Antibody design against a PIN domain protein

The target is a PIN domain-containing protein from Candidatus Uhrbacteria, possibly just one domain of it. The binder is an antibody Fv.

Target sequence: MPNTSPEKKRILIDSSVIIAGLLSPSGGSAKVLNACREGGVFCYLSPAIRNEVVRNLPANQPSLKEQFERYASSCQTAEVKDEELNEFVGIVDEKDIHVIIAARNAGADVIVSLNRKHLLDNMRIRNVIHVRIITPKTLIREIAL

Starting design: VH: QVQLVQSGAEVKKPGSSVKVSCKASGGTSSGGLISWVRQAPGQGLEWMGWINQRFGVTNYAQKFQGRVIITADESSNTAYMELNSLKSEDTAVYYCAKFEISYVYSDDDDHIEYTFIWGQGTMVTVSS VL: DIVLTQTPLSLPVSLGDQASISCRSSQSVLDSDGDSYLHWYLQKPGQSPKLLIYKTSNRASGVPDRFSGSGSGTDFTLKISRVEAEDLGVYFCSQLTSRNRMTFGAGTKLELK

Backbone model:
């Protein structure tokens, strides 16, 4: 008989959620990161998101970089080409375009973010793409973590 | 190397319309933002609006809202600016300019580089 | 719309001089990301403008290091450490803090004494 298990969500987690989850292991962001490590969802990471996380981790807590690398090993890579960035100029703030394209290239169902102004509340994005942008709290509720 | 080539000079009567074309050539990117900027003789630069070529989203300066129509044909890599109800004060050189970005990644400092390439300009003269 | 006021409107120089051009905005051009979206262009006679400086202080590709930009909030400066003949022309500042609207200063003509 064919496998009828529900399809796992394909998610792209932006740097805000990754950093929050590493800094606060008992919080909602951390639950999302653990779901990635345990295989409850399919998780994606782009080189730009990786670089942003590493740059913004506190230098006085070096174990967080090791923890990030363990999380990153559970993710598939979502590539972004430079020429793709220009599709969204004027629609998305330039520093956030790479997140949108990484999610599209990964075939992500959702982007998980804490970035209110630039992503969660950006109605222009919703007019040009179909990927949903949600908080960790919303994802936890939708997939019953 | 991207070049923007604009249509030739035009002489128009008051009350008519003009449509200026801007063709991108020599590049590989079909995306980006095409802005239209004009410069009356002896005057500064005046932004008219832009179009995102991929999605056709436009933004117009308040002064030109209702008179300007900016369009793009992605298949020919050409953008257009149409200005209606021309007056003598619309006499100007009309430029298109392509705005593009690229990400530069480094261990210490990621940043976004800007490229802003201008067409050669199109003189539009409005006289009776 | 944000108004950009450039001073001076005309700047006579000798070759080799240092030149300084001011741009003042009617509202802050500082974005919530910490960057000020204030840019500088040079238009030489009979030519299209060319980007020199983006986001206050970043030199565009191919721009000599004698050009530098600085400032914050509402007050911005373009400096040329040693003016060369190829630097003559009209300098414009512009702003893009709202991706929806763009404005330009009136220009500063850099010319020989």
């Amino acid at each position: 008989m064919p496998n009828t298990s529900p399809e796992k969500k394909r998610i792209l987690i932006d740097s805000s959620v990754i950093i929050a989850g590493l800094l606060s292991p008992s919080g909602g962001s951390a639950k999302v990161l653990n779901a990635c490590r345990e295989g409850g969802v399919f998780c994606y990471l782009s080189p730009a998101i990786r670089n942003e996380v590493v740059r913004n981790l506190p230098a006085n807590q070096p174990s967080l970089k090791e923890q990030f690398e363990r999380y990153a090993s559970s993710c598939q890579t979502a590539e972004v080409k430079d020429e793709e960035l220009n599709e969204f100029v004027g629609i998305v703030d330039e520093k956030d375009i790479h997140v949108i394209i990484a999610a599209r290239n990964a075939g992500a169902d959702v982007i998980v973010s804490l970035n209110r102004k630039h992503l969660l509340d950006n109605m222009r994005i919703r007019n040009v793409i179909h990927v949903r942008i949600i908080t960790p709290k919303t994802l936890i509720r939708e997939i019953a973590l | 190397q991207v070049q923007l080539v604009q249509s030739g000079a035009e002489v128009k009567k008051p009350g008519s319309s003009v449509k200026v074309s801007c063709k991108a050539s020599g590049g590989t990117s079909s995306g980006g933002l095409i802005s239209w900027v004009r410069q009356a003789p002896g005057q500064g630069l005046e932004w008219m609006g832009w179009i995102n070529q991929r999605f056709g989203v436009t933004n117009y300066a308040q002064k030109f809202q209702g008179r300007v129509i900016i369009t793009a044909d992605e298949s020919s890599n050409t953008a257009y600016m149409e200005l209606n109800s021309l007056k003598s004060e619309d006499t100007a050189v009309y430029y298109c300019a392509k705005f593009e970005i690229s990400y530069v990644y480094s261990d210490d400092d990621d940043h976004i580089e800007y490229t802003f390439i201008w067409g050669q300009g199109t003189m539009v003269t409005v006289s009776s | 719309d944000i108004v950009l006021t450039q001073t001076p409107l005309s700047l006579p120089v000798s070759l080799g001089d240092q030149a300084s051009i001011s741009c003042r905005s009617s509202q802050s051009v500082l974005d919530s990301d910490g960057d000020s979206y204030l840019h500088w262009y040079l238009q030489k006679p009979g030519q299209s403008p060319k980007l020199l400086i983006y986001k206050t202080s970043n030199r565009a590709s191919g721009v000599p290091d004698r050009f530098s930009g600085s400032g914050s909030g509402t007050d911005f400066t373009l400096k040329i450490s040693r003016v060369e003949a190829e630097d003559l022309g009209v300098y414009f500042c512009s702003q893009l803090t709202s991706r929806n609207r763009m404005t330009f200063g009136a220009g500063t003509k850099l010319e020989l004494k």

The site centers on target residues Asn86 to Lys95, where helices flank a short loop, and extends toward Ala48, Arg55 and His118. Heavy- and light-chain residues carry the prefixes H: and L:, target residues have none, and numbering is sequential along each chain. All structures and binding effects here are model predictions, not experimental findings.

1. The first step is H:S29L/H:Y105I. H:Ser29 grazes Glu83 and Asn86, while H:Tyr105 rests against Ala48. Computed binding falls sharply. The leucine finds no lasting partner, the isoleucine only skims Ala48 and Asn51, and the antibody shifts, losing contacts with Glu87 and Lys95. That shift may explain the loss, though either edit could cause it.

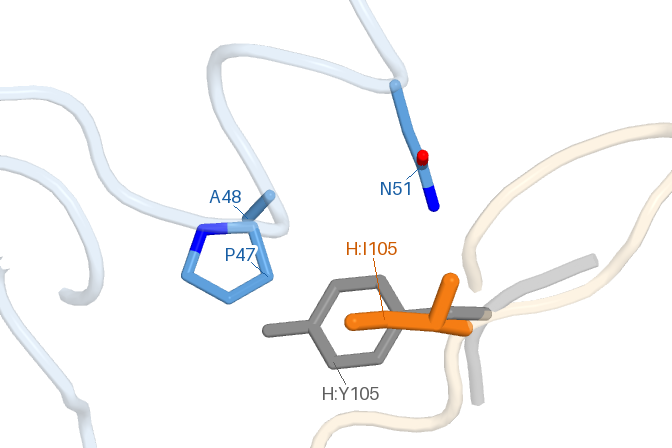
H:Y105I near Pro47, Ala48 and Asn51, with the old side chain gray, the new one orange and target residues blue. Only one of the repeated predictions is pictured each time, with dashes for its possible hydrogen bonds; some don't hold up in repeat predictions, and the text doesn't count them.

2. H:Y105E/H:D108N replaces the same ring on Ala48 and an aspartate that brushes Arg55. Predicted binding holds about level. The glutamate makes no lasting contact and the asparagine still brushes Arg55, so the ring appears dispensable here.

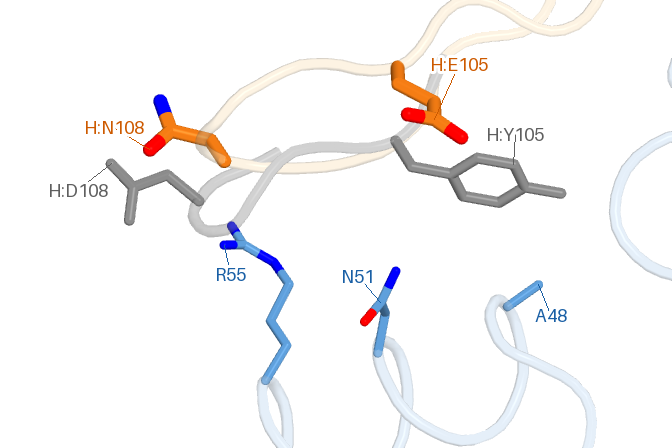
H:Y105E/H:D108N with Ala48, Asn51 and Arg55.

3. H:F99L/H:E100L changes H:Phe99, which lies against Val89, and H:Glu100, against Asn86. The result is a better predicted binder and becomes the best design so far. H:Leu99 makes only light contact, and H:Leu100 stays on Asn86. Further along CDR-H3, H:Tyr103 gains a backbone hydrogen bond to Asp82 and contact with Ala48, while H:Tyr105 reaches Pro47. Removing a ring and an acid may let the loop settle against this acidic stretch.

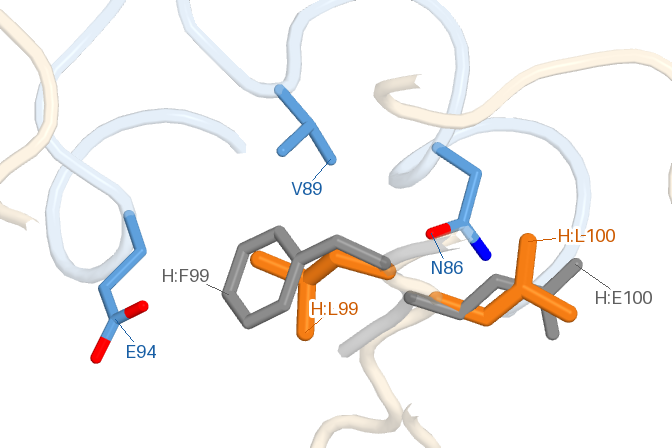
H:F99L/H:E100L with Asn86, Val89 and Glu94.

4. Next comes H:N52R/H:Y105F. H:Asn52 hydrogen-bonds to the backbone of Glu87 and Val89 and touches Ile91; H:Tyr105 covers Pro47 and Ala48. This design is predicted to bind far more weakly. The phenylalanine keeps those contacts and adds Asn51, but the arginine bonds to the Asn86 and Glu87 backbone. The antibody moves, losing neighboring contacts with Asn86, Val89 and Gly90. Arginine is probably too long for the original arrangement.

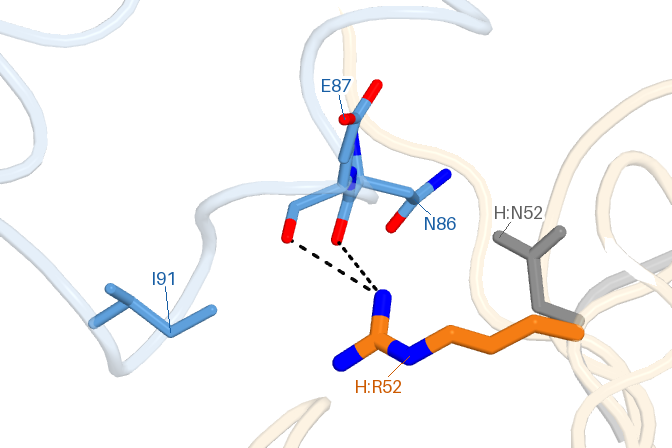
H:N52R with Asn86, Glu87 and Ile91, the old binder laid onto the new pose.

5. H:N52Y/H:I112H again replaces the backbone-binding asparagine, along with H:Ile112, which leans on Glu94. The pair badly underperforms in silico. No reliable placement of the antibody emerges, so the new contacts cannot be read. A tyrosine ring may not fit against the target backbone, but the histidine could also contribute.

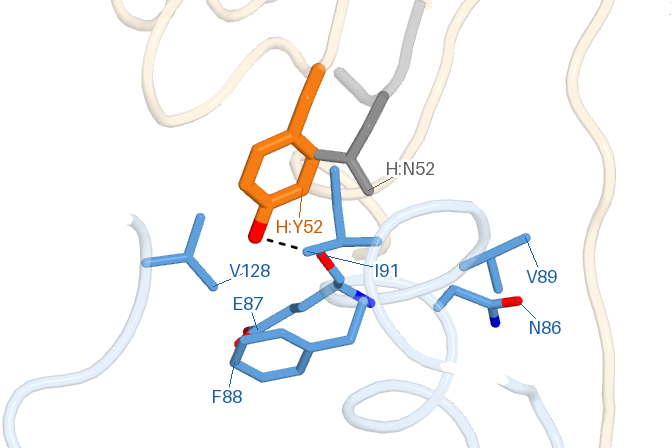
H:N52Y with target residues Asn86 to Val89, Ile91 and Val128.

6. H:N52T/H:Y114R changes that asparagine and H:Tyr114, which touches and hydrogen-bonds to Glu94. Computed binding drops steeply. The threonine contacts Gly90 and Ile91 without the backbone bonds. The arginine forms a salt bridge with Glu94, but L:Tyr37 loses its hydrogen bond there. Long, aromatic and small replacements for H:Asn52 have all accompanied large losses, suggesting that its amide geometry matters, although none is tested alone.

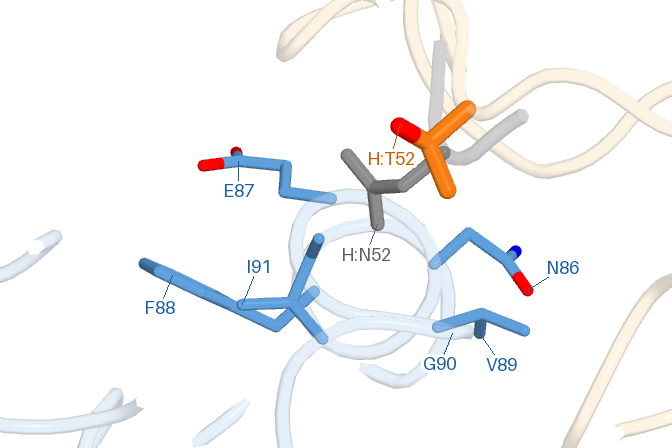
H:N52T with target residues Asn86 to Ile91.

7. H:D109R/H:D110S removes aspartates that each form a salt bridge with Arg55; H:Asp110 also hydrogen-bonds to Asn51. Computed binding hardly moves. Both bridges disappear, while the serine keeps the bond to Asn51. The charge pairs seem to add little, perhaps because water competes for them.

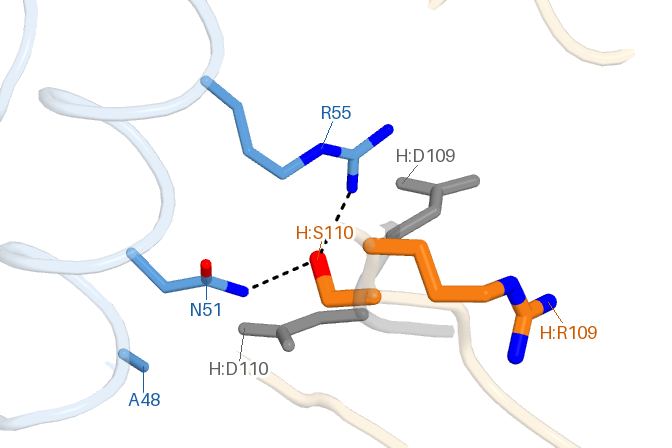
H:D109R/H:D110S with Ala48, Asn51 and Arg55.

8. In H:L33T/H:Y103I, the old leucine touches Val89, and the tyrosine touches Ala48 and His98 while its backbone bonds to Asp82. This is a poorer predicted binder. The threonine stays on Val89. The isoleucine keeps the backbone bond but trades Ala48 and His98 for Leu85, and L:Tyr37 loses its bond to Glu94. Either those lost contacts or a more polar neighbor for Val89 could be responsible.

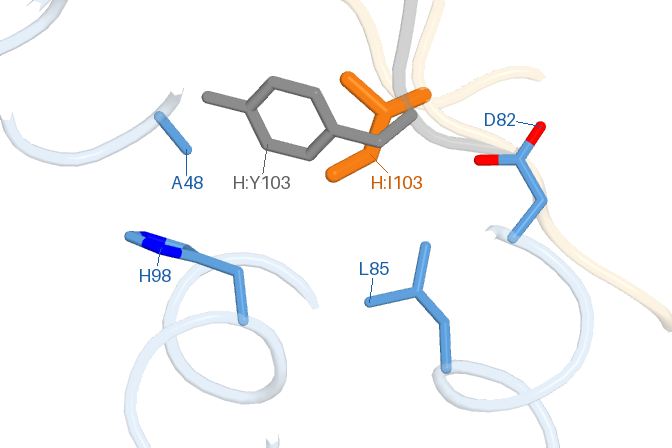
H:Y103I with Ala48, Asp82, Leu85 and His98.

9. H:I101V/H:I112M alters H:Ile101, which touches Leu85 and Val89 and bonds to Asn86 through its backbone, and H:Ile112, beside Glu94. The design performs about equally in silico. Valine preserves those contacts, and methionine keeps Glu94 while adding Leu85. Both positions apparently accept another nonpolar side chain.

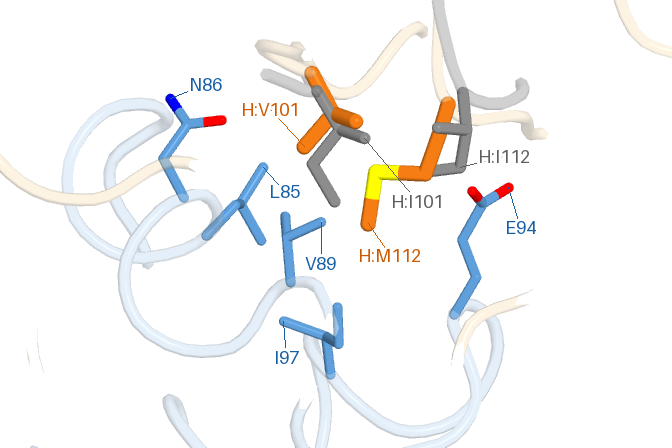
H:I101V/H:I112M with Leu85, Asn86, Val89, Glu94 and Ile97.

10. H:L100Y/H:D110M replaces the leucine on Asn86 and the aspartate that engages Asn51 and Arg55. Predicted binding is essentially unchanged. The tyrosine stays on Asn86, while the methionine only skims Asn51 and Arg55. Position H:100 seems to have room for a ring, and the salt bridge again looks expendable.

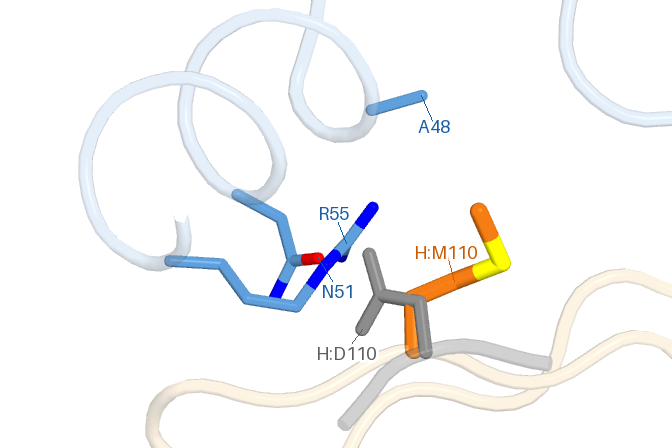
H:D110M with Ala48, Asn51 and Arg55.

11. H:F55K/L:N100Y changes H:Phe55, which lies against Glu87, Phe88 and Val128, and L:Asn100, which has no lasting target contact. Computed binding goes up, making this the best design so far. The lysine keeps contact with Phe88, the tyrosine stays off the target, and L:Asp35 no longer crowds the like-charged Glu94. Positive charge may suit the area around Glu87, but no new salt bridge appears, and the contacts do not clearly explain the gain.

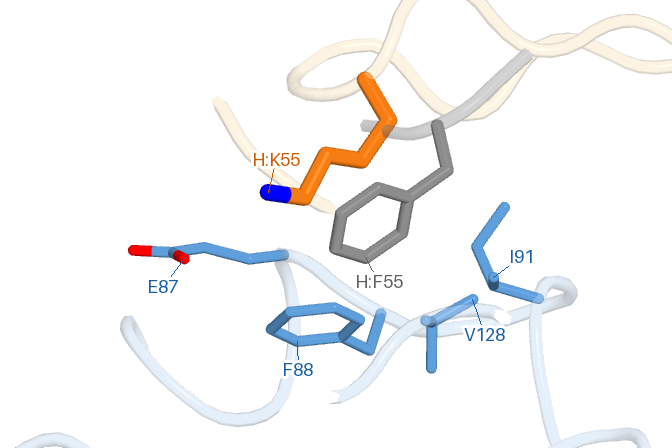
H:F55K with Glu87, Phe88, Ile91 and Val128.

12. H:Y103L/H:D110Y replaces the tyrosine on Ala48 and His98 and the aspartate bonded to Asn51 and Arg55. The design is predicted to bind more tightly and is now the best design so far. H:Leu103 keeps the backbone bond to Asp82 and touches Leu85. H:Tyr110 lies against Ala48 and Glu52, hydrogen-bonding to Glu52 and His98. The edits may cooperate: unlike in step 8, another ring takes over the partners that H:Tyr103 leaves.

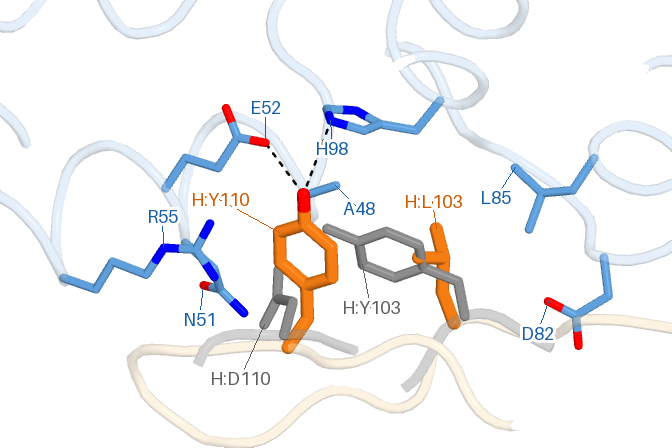
H:Y103L/H:D110Y with Ala48, Glu52, Asp82, Leu85 and His98.

13. In H:W50T/H:D107Y, the old tryptophan covers Gly90 and the aspartate grazes Arg50 and Asn51. The pair underperforms in silico. The threonine loses touch with the target, and the tyrosine only brushes Asn51. Bonds from H:Asn52 to the target backbone and from H:Gly32 to Asn86 also vanish, suggesting that the tryptophan braces this region.

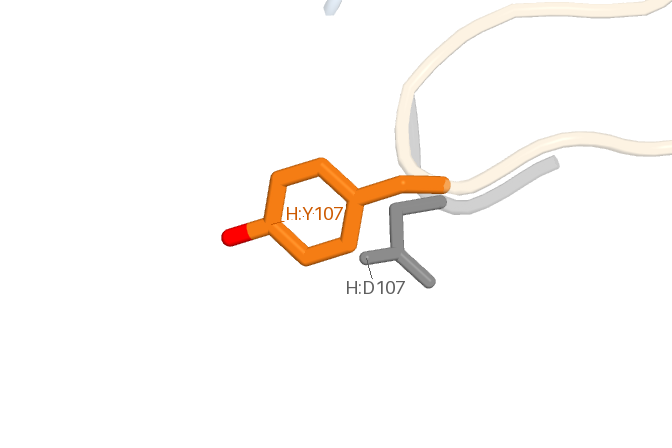
H:D107Y, with no target residue close enough to be drawn.

14. H:S106Q/H:D108T changes a serine whose backbone bonds to Asn51 and an aspartate that now touches Val54 and pairs with Lys65. Computed binding stays about where it was. The glutamine has no lasting contact and the threonine makes only light ones, so this part of CDR-H3 probably contributes little.

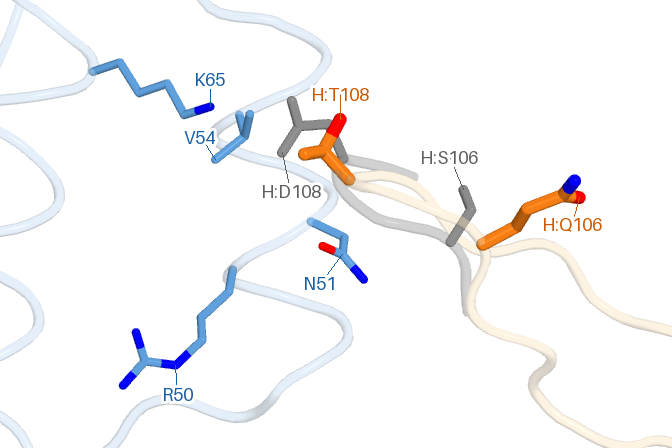
H:S106Q/H:D108T with Arg50, Asn51, Val54 and Lys65.

15. H:D108F/L:R99D replaces that same aspartate and L:Arg99, which sits near the like-charged Arg124. The result is a comparable predicted binder. The phenylalanine keeps Val54 but loses the salt bridge, and the new aspartate only grazes Arg124. Any relief from repulsion may be offset by lost light-chain hydrogen bonds to Glu94 and Arg124.

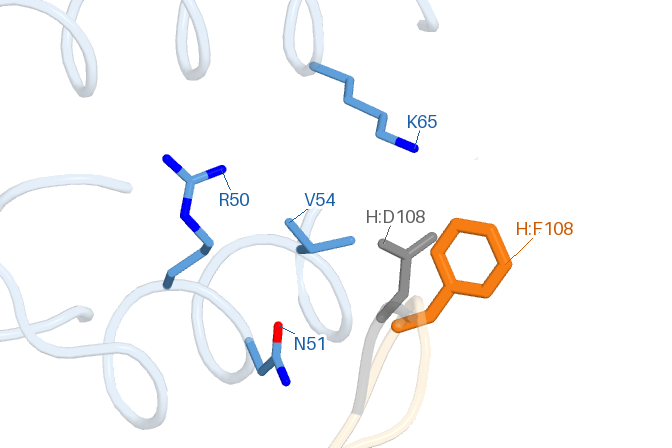
H:D108F with Arg50, Asn51, Val54 and Lys65.

16. H:L99I/H:I112G alters the leucine that brushes Asn86 and Val89 and the isoleucine against Glu94. The predicted binder is much poorer. H:Ile99 makes no lasting contact, the glycine hardly reaches Glu94, and CDR-H3 loses contacts with Asn51, Val54 and Lys65. Glycine may leave a gap and loosen the loop, though the branched H:Ile99 could also disturb it.

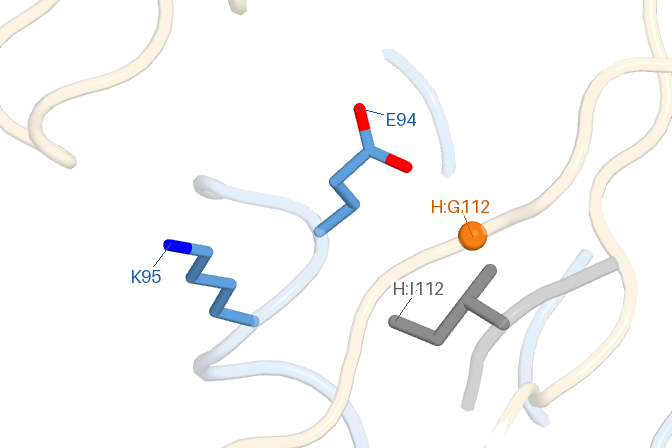
H:I112G with Glu94 and Lys95.

17. H:D108N/L:R99G removes the acid on Val54 and Lys65 and the arginine near Arg124. Predicted binding shows no clear change. The asparagine keeps Val54, the glycine stays clear of the target, and L:Asp33 gains bonds to Lys95 and His118. Neither removed charge appears decisive.

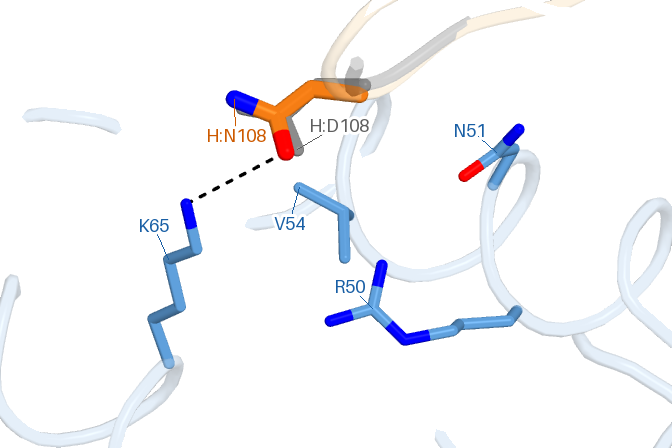
H:D108N with Arg50, Asn51, Val54 and Lys65.

The best design overall comes from step 12 and carries H:F55K/H:F99L/H:E100L/H:Y103L/H:D110Y/L:N100Y. It is predicted to bind far more tightly than the starting design, with a confidently modelled interface.

Final design: VH: QVQLVQSGAEVKKPGSSVKVSCKASGGTSSGGLISWVRQAPGQGLEWMGWINQRKGVTNYAQKFQGRVIITADESSNTAYMELNSLKSEDTAVYYCAKLLISLVYSDDDYHIEYTFIWGQGTMVTVSS VL: DIVLTQTPLSLPVSLGDQASISCRSSQSVLDSDGDSYLHWYLQKPGQSPKLLIYKTSNRASGVPDRFSGSGSGTDFTLKISRVEAEDLGVYFCSQLTSRYRMTFGAGTKLELK

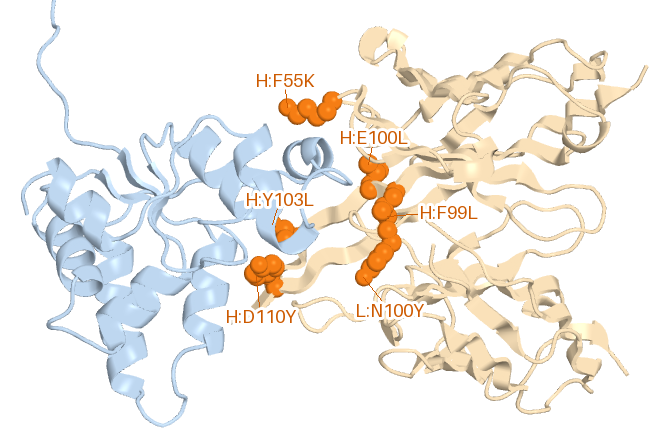
The final complex, with the target pale blue, the binder pale orange and side chains that differ from the start as orange spheres.

The predictions favor a binder that grips the target from Asn86 to Ile91, with a compact amide at H:52 bonding to its backbone and a broad ring at H:50 over Gly90. Along CDR-H3 they favor leucines at H:99 and H:100 (where tyrosine also fits), nonpolar side chains at H:101 and H:112, and H:Leu103 on Leu85 paired with H:Tyr110 reaching Glu52 and His98. H:Tyr114 and L:Tyr37 supply hydrogen bonds to Glu94. H:Lys55 with L:Tyr100 is also favored, for less clear reasons.

Salt bridges to Arg55 and Lys65 appear optional. The changes to avoid are replacing H:Asn52, shrinking H:Trp50 and stripping the side chain from H:112, although each of these inferences rests on paired edits.